Biochemist: The problem here is how to grip a mostly helical surface that mixes greasy side chains with arginines, threonines and a histidine, covering the former without stranding the polar groups. It belongs to an Hpt domain-containing protein from an unclassified Sphingomonas, and our partner for it is a 90-residue minibinder.

Target: MEDDFTRMLADRFRTRAASDYSGLLDALQANDLERVFALSHALSGTAGTLGFPEISKHAENLERAVDAGQTDVWQVAYPLVEALRALSCGTDGS

Starting binder: MPKRKVTEEDLERFKEIERRLESAGSVEELFEEARKAIRIAEKLEYKEDQAENIKAIINFKPTNIELVRKHLLNAVNVFIRNVEQKLKRQ

Co-folded model of the target and the binder:
């Protein structure tokens, strides 16, 4: 019964994973660090709330790197980008 | 039309909600506090995806108090961190 609740929350995150992936990738490619900061901050909170603590940690790491003034953030961003890609690809298995 | 900027009072209200979530004795009390958090957050100058997540939790009507408490605490902590960050930047 509570497995259904946990699954509902996870499905909710998975539903937006492709959009989050595309938005983050676009911001990184445009070197739009303000948008990278905003997306990583939102993902850190949302992923944690919906039951993805590892993604939340990756997003927090990226957020902190941008907040610290790093301009080459791709190395820190890769774990988050890959995790979102995996979720969006795993849900599109048609 | 822009929503209003965050204030120190918003931070204190979210922290009070967090304390009440920690001590709530029923799922109904947890939902009441979560609704308060939504009302505050929907007025503030930032994106509101988190309010929709909390609404989804309430609408599912879960009954396990500790599981509900855990997810709502995580959600309200997001509001607290959002307000803290904006207070530092504005």
């Amino acid at each position: 019964m509570e497995d259904d609740f946990t699954r509902m929350l996870a499905d909710r995150f998975r539903t937006r994973a492709a959009s989050d992936y595309s938005g983050l990738l676009d911001a990184l490619q445009a070197n739009d660090l303000e948008r990278v900061f905003a997306l990583s901050h939102a993902l850190s909170g949302t992923a944690g709330t919906l039951g993805f603590p590892e993604i939340s940690k990756h997003a927090e790491n990226l957020e902190r790197a941008v907040d610290a003034g790093q301009t080459d953030v791709w190395q820190v961003a890769y774990p988050l980008v890959e995790a979102l890609r995996a979720l969006s690809c795993g849900t599109d298995g048609s | 039309m822009p929503k209003r900027k965050v204030t120190e009072e918003d931070l204190e209200r979210f922290k009070e909600i967090e304390r009440r979530l920690e001590s709530a004795g029923s799922v109904e009390e947890l939902f009441e506090e979560a609704r308060k958090a939504i009302r505050i957050a929907e007025k503030l100058e930032y994106k509101e995806d988190q309010a929709e997540n909390i609404k989804a939790i309430i609408n599912f009507k879960p009954t396990n108090i500790e599981l509900v408490r855990k997810h709502l605490l995580n959600a309200v902590n997001v509001f607290i961190r959002n307000v803290e960050q904006k207070l530092k930047r504005q």

Structural biologist: The binder meets it mainly through its third and fourth helices. Every structure and binding effect we discuss is computed, not measured. Each variant is built on, and compared with, the best so far, our working design.

Biochemist: What does changing the binder's Ile57 to Gly do?

Structural biologist: It makes a far poorer predicted binder, with no reliable pose. Ile57, in helix 3, rests against target Phe5. Glycine removes that hydrophobic cover and probably loosens the helix too.

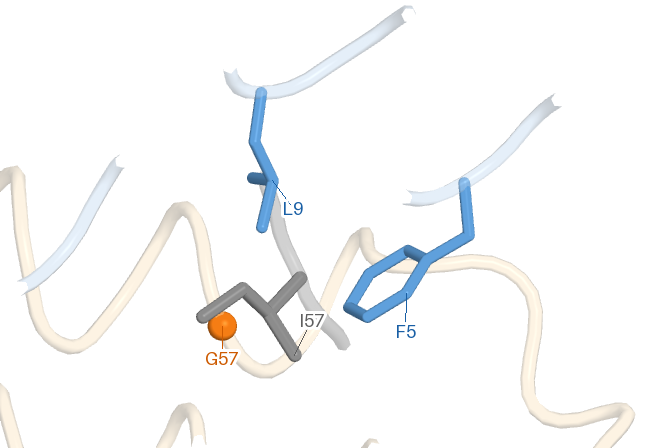
Ile57 to Gly, overlaid on the earlier pose near target Phe5 and Leu9, with the old side chain gray, the new orange and target residues blue. In every panel, a dashed line is a polar contact in that particular model; the description keeps to bonds found in a majority of the models.

Biochemist: And Asn53 to Asp, Ala56 to Arg and Val78 to Thr together?

Structural biologist: Again a far poorer predicted binder, which cannot be placed with confidence. Originally Asn53 hydrogen-bonds to target Arg12 and touches target Leu50, Ala56 sits against Arg12, and Val78 meets target Gly45. A new arginine could crowd and repel Arg12, but the changes aren't separated.

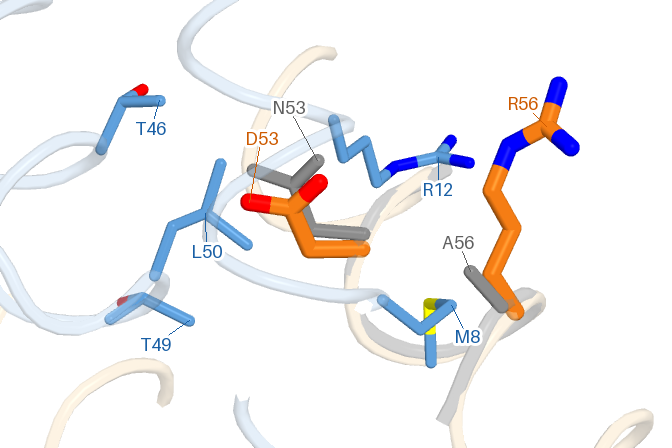
Asn53 to Asp and Ala56 to Arg, overlaid on the earlier pose near target Met8, Arg12 and Leu50.

Biochemist: What about Asp49 to Glu, His71 to Lys and Gln85 to Leu?

Structural biologist: That is a better predicted binder and becomes the working design. Glu49 keeps the salt bridge to target Arg16. Like the histidine, Lys71 lies against target Phe5 and Leu9 and hydrogen-bonds to the backbone of target Thr49. Leu85 stays on target Phe37 and trades a hydrogen bond to His41 for packing, which may suit those rings. Binder Glu52 loses its backbone hydrogen bond to Arg12. The credit belongs to the set.

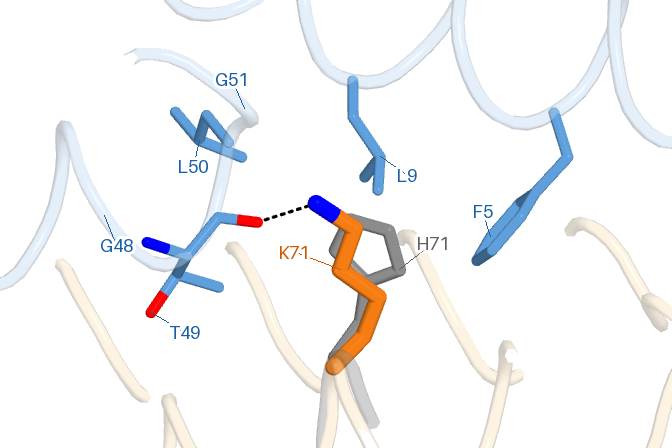
His71 to Lys beside target Phe5, Leu9 and Thr49.

Biochemist: Suppose we change Asn53 to Phe, Phe60 to Arg and Leu67 to Trp.

Structural biologist: We get a far poorer predicted binder with no dependable pose. Phe60 normally covers target Asp4, Phe5 and Met8, and Leu67 also touches Phe5. Adding charge and bulk there may spoil the fit, while Phe53 cannot keep the side-chain hydrogen bond to Arg12.

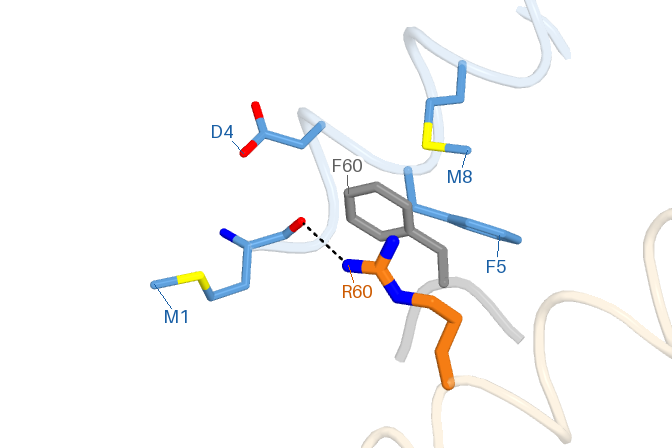
Phe60 to Arg beside target Asp4, Phe5 and Met8.

Biochemist: How about Phe60 to Gln, Lys71 to Tyr and Lys88 to Glu?

Structural biologist: This too is a far poorer predicted binder. Gln60 keeps Phe5 and Met8 but loses Asp4. Tyr71 adds target Thr6 but gives up the backbone hydrogen bond to Thr49, although binder Ala75 now meets that threonine. Glu88 cannot keep lysine's salt bridge to target Asp67. Binder Arg81 also parts from target Glu63, and Leu85 from Phe37 and His41, suggesting that this end of helix 4 disengages.

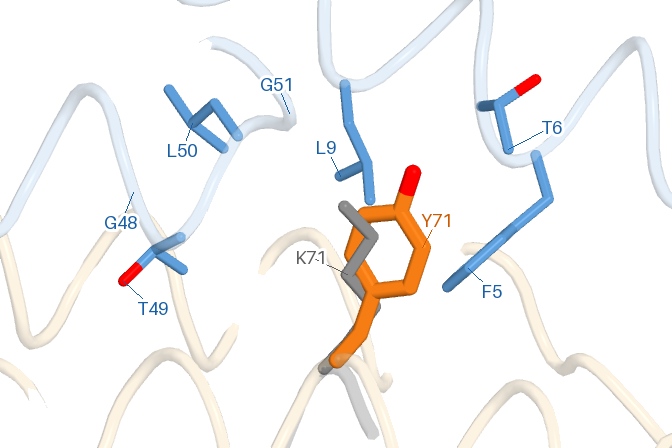
Lys71 to Tyr beside target Phe5, Thr6, Leu9 and Thr49.

Biochemist: And Ala56 to Glu, Pro62 to Met and Val78 to Thr?

Structural biologist: The result is a far poorer predicted binder, its placement uncertain. Glutamate might seem a natural partner for Arg12, but alanine's spot may be too tight for it. Replacing Pro62, a loop residue touching target Phe5, or Val78, over Gly45, could also contribute.

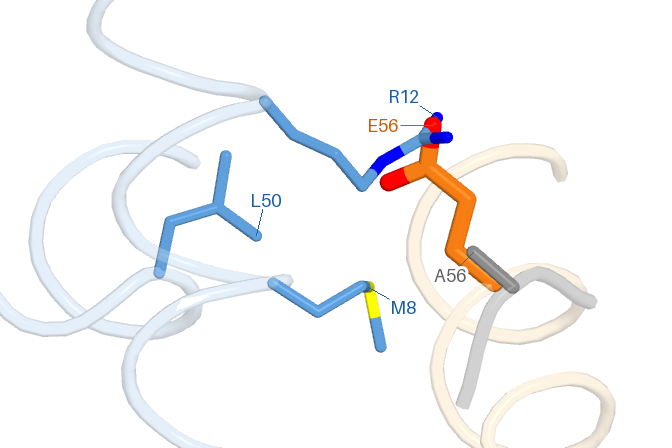
Ala56 to Glu, overlaid on the earlier pose near target Met8, Arg12 and Leu50.

Biochemist: What happens with Asn82 to Asp alone?

Structural biologist: It is neither a better nor a poorer predicted binder, and we keep the asparagine. In this comparison both side chains only graze target His41, so the charge probably has little to act on. Phe60 picks up target Met1, to no evident benefit.

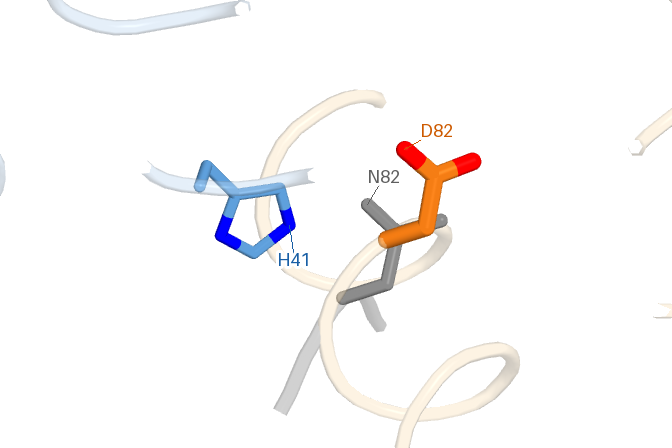
Asn82 to Asp beside target His41.

Biochemist: Take Asn53 to Tyr, Val78 to Tyr and Leu85 to Gln.

Structural biologist: They give a far poorer predicted binder. Tyr53 lies against target Arg12, Thr46 and Leu50, hydrogen-bonding to Arg16 instead of Arg12. Tyr78 spreads from Gly45 onto target His41 and Ala42. Meanwhile Gln85 keeps Phe37 but loses His41, and binder Gln50 stops packing against Thr49. The big rings touch more, yet may wedge the helices away from their best fit.

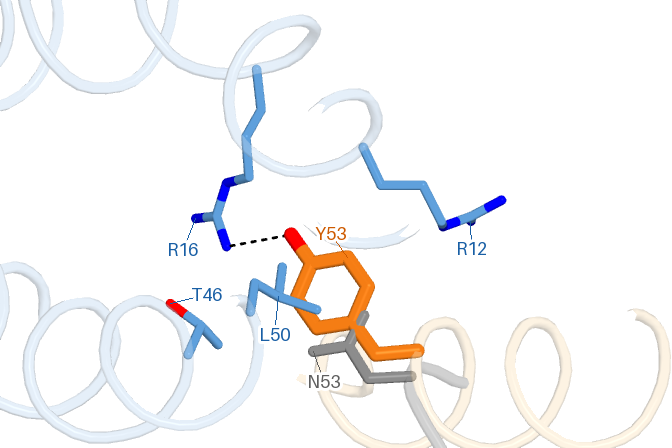
Asn53 to Tyr beside target Arg12, Arg16, Thr46 and Leu50.

Biochemist: What of Ile57 to Tyr, Lys71 to Ile and Leu85 to Met?

Structural biologist: Another far poorer predicted binder, without a trustworthy pose. Tyrosine may be too large for Ile57's place against Phe5 and Leu9, and isoleucine lacks the group Lys71 offers to the Thr49 backbone. Methionine's effect at Phe37 and His41 can't be separated out.

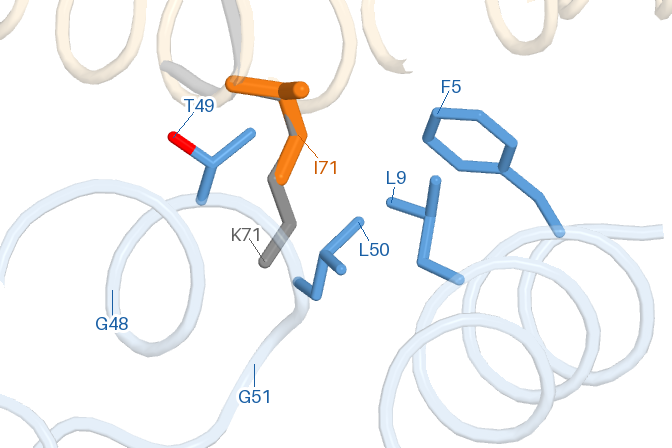
Lys71 to Ile, overlaid on the earlier pose near target Phe5, Leu9 and Thr49.

Biochemist: And Asn74 to Ser?

Structural biologist: Serine makes a better predicted binder, so it joins the working design. Asn74, in helix 4, only brushes target Gly48 and Thr49. Ser74 nestles against Thr49 and hydrogen-bonds to both its backbone and its side chain. A short hydroxyl apparently matches this gap better than an amide.

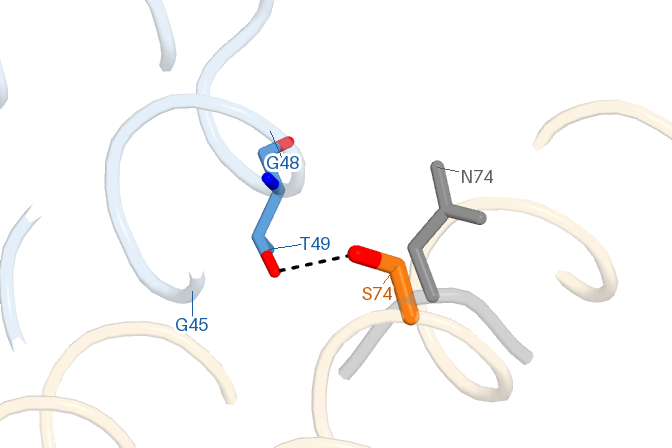
Asn74 to Ser beside target Gly45, Gly48 and Thr49.

Biochemist: Then Ser74 to Gln, Ala75 to Ile and Asn82 to Lys?

Structural biologist: That variant is a poorer predicted binder. Ile75 makes fuller contact with Thr49 than alanine does, but Gln74 merely skims Gly48 and Thr49, and Lys82 drops the hydrogen bond Asn82 now makes to His41. Gln50's packing on Thr49 and Leu85's on His41 also go. The added hydrophobic contact seems not to repay these losses.

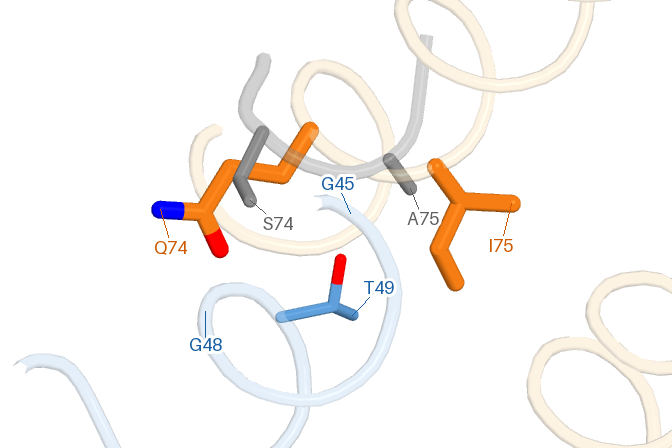
Ser74 to Gln and Ala75 to Ile beside target Gly45, Gly48 and Thr49.

Biochemist: What does Ala56 to Lys do by itself?

Structural biologist: It yields a far poorer predicted binder with no settled pose. Alanine's methyl lies against target Arg12, where lysine brings both length and like charge. Since the glutamate variant also fares badly, crowding may be the common cause, though only lysine is tried alone.

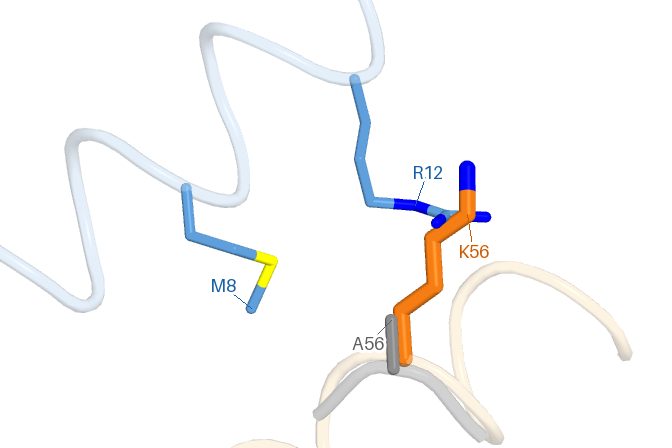
Ala56 to Lys, overlaid on the earlier pose near target Met8 and Arg12.

Biochemist: How do Met1 to Gly, Val78 to Ala and Arg81 to Lys fare?

Structural biologist: They make a better predicted binder, and all three are carried forward. Binder position 1 has no lasting target contact either way. Ala78 gives up valine's contact with Gly45, and Lys81 loses arginine's salt bridge to Glu63. Binder Gln50 exchanges packing against Thr49 for a hydrogen bond to the Gly45 backbone. Less bulk may let it settle there, but the contacts don't clearly explain the gain.

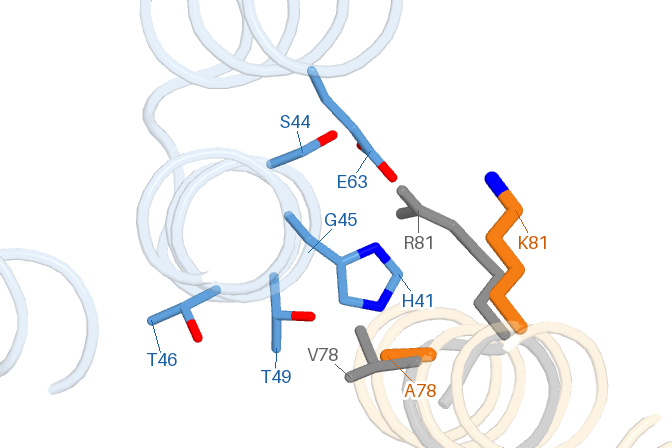
Arg81 to Lys and Val78 to Ala near target His41, Gly45 and Glu63.

Biochemist: And Asn77 to Arg?

Structural biologist: It is about as good a predicted binder, and isn't kept. Neither side chain at this helix 4 position holds on to the target. Binder Arg89 slips off Phe37, apparently at little cost.

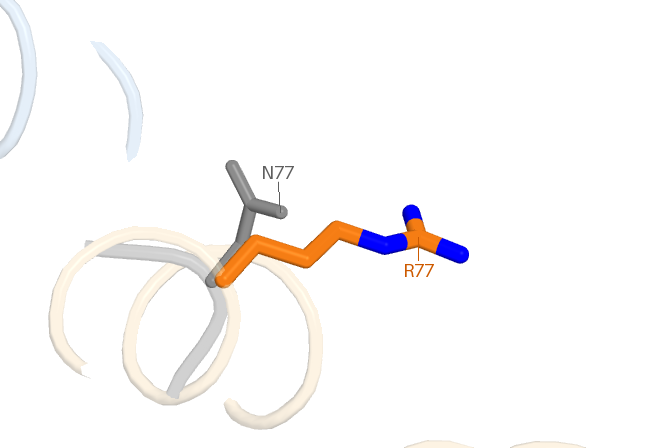
Asn77 to Arg, with no target residue near enough to draw.

Biochemist: What about Pro62 to Ala, Leu67 to Met and Ala75 to Ser?

Structural biologist: Together they make a poorer predicted binder. Positions 62 and 67 still touch Phe5, and 75 still only grazes Thr49, but Ile57 loses Leu9. A more flexible loop and side chain might loosen this hydrophobic cluster, though the contacts say little.

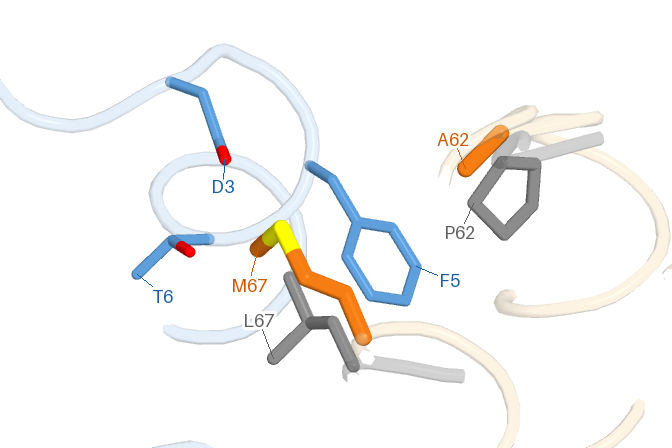
Leu67 to Met and Pro62 to Ala beside target Asp3, Phe5 and Thr6.

Biochemist: Consider Glu22 to Leu, Asn82 to Asp and Lys88 to Arg.

Structural biologist: As a predicted binder it is roughly level, so the working design stands. Position 22, in helix 1, stays clear of the target, and Asp82 preserves the hydrogen bond to His41. Arg88 forms a salt bridge to target Asp67 that Lys88 currently lacks. Binder Glu49 and Gln50 gain Thr46, and Phe60 gains target Met1. Extra contacts evidently needn't add up to an advantage.

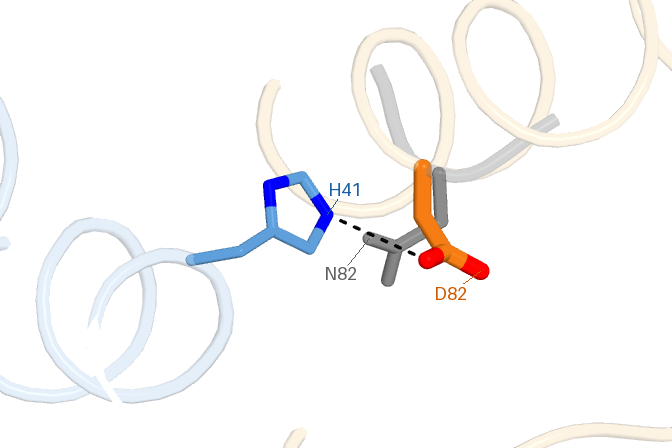
Asn82 to Asp next to target His41.

Biochemist: And the binder's Lys5 to Pro?

Structural biologist: That leaves a comparable predicted binder and isn't adopted. Neither residue in this loop engages the target, and Arg89's release of Phe37 again seems to matter little.

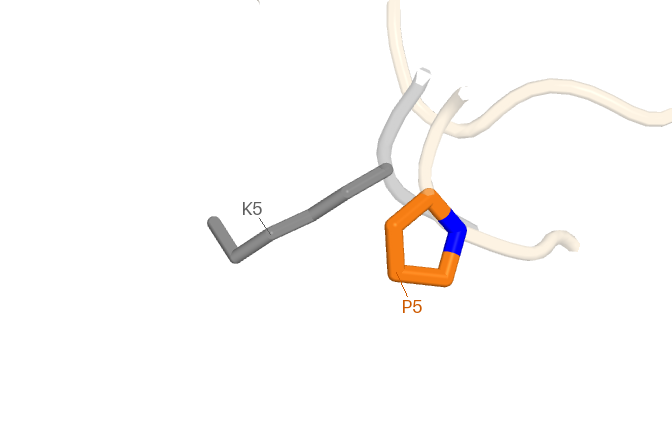
Binder Lys5 to Pro, with no target residue close enough to show.

Biochemist: What comes of Glu49 to Asp, Phe60 to His and Ser74 to Asn?

Structural biologist: A poorer predicted binder. Asp49 keeps the Arg16 salt bridge, and His60 keeps phenylalanine's partners while adding a hydrogen bond to the Phe5 backbone. Asn74 still touches Thr49 but hydrogen-bonds to the Gly48 backbone instead. Ile57 loses Leu9, and Asn82 its bond to His41. Undoing the helpful serine plausibly contributes, as might the more polar ring.

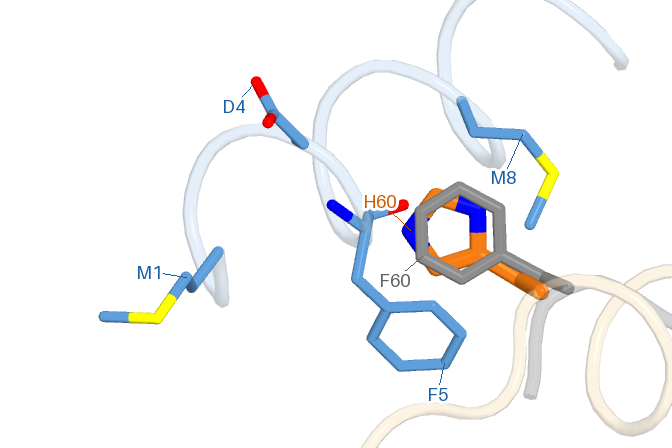
Phe60 to His beside target Asp4, Phe5 and Met8.

Biochemist: And Glu49 to Val, Asn53 to Gln and Pro62 to Tyr?

Structural biologist: That is a far poorer predicted binder, and no convincing pose emerges. Valine cannot pair with Arg16, glutamine may overshoot asparagine's hydrogen bond to Arg12, and tyrosine adds bulk where proline meets Phe5. Any of these could be responsible.

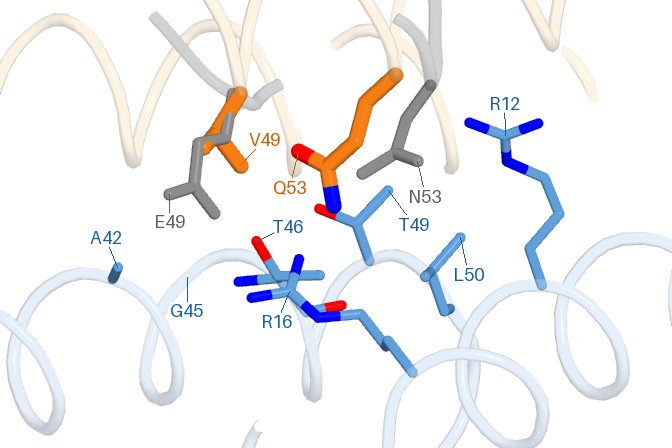
Asn53 to Gln and Glu49 to Val, overlaid on the earlier pose near target Arg12, Arg16 and Leu50.

Biochemist: Which design comes out best overall?

Structural biologist: The one carrying Gly1, Glu49, Lys71, Ser74, Ala78, Lys81 and Leu85. It is a far better predicted binder than the start, with a confidently modelled interface.

Its sequence: GPKRKVTEEDLERFKEIERRLESAGSVEELFEEARKAIRIAEKLEYKEEQAENIKAIINFKPTNIELVRKKLLSAVNAFIKNVELKLKRQ

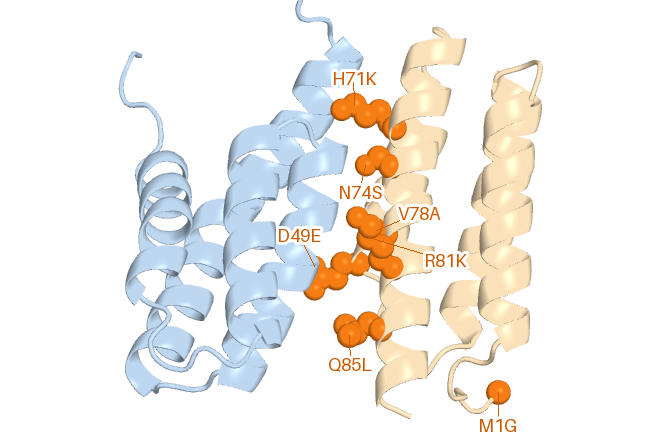
The final complex, with the target pale blue, the binder pale orange and side chains that differ from the start as orange spheres.

Biochemist: So what does this target want from a binder?

Structural biologist: The predictions favor a snug hydrophobic cluster around target Phe5, supplied by binder Ile57, Phe60, Pro62 and Leu67. Lys71 adds a long chain across Phe5 and Leu9 while reaching the Thr49 backbone. For the target's arginines, they favor an acid at binder position 49 opposite Arg16, with Asn53 and a small Ala56 at Arg12.

Around target Gly45 and Thr49, they favor Gln50's hydrogen bonds, a short hydroxyl at 74 and probably little bulk at 78. Further along, Leu85 covers Phe37 and His41, and either Asn or Asp serves at 82.

The clearest single-change lessons are to keep Ile57's side chain, keep lysine out of 56 and prefer Ser to Asn at 74. More tentatively, since these come from combined changes, the predictions disfavor large rings at 53 and 78, polar replacements for Phe60, and losing Lys71's hydrogen bond.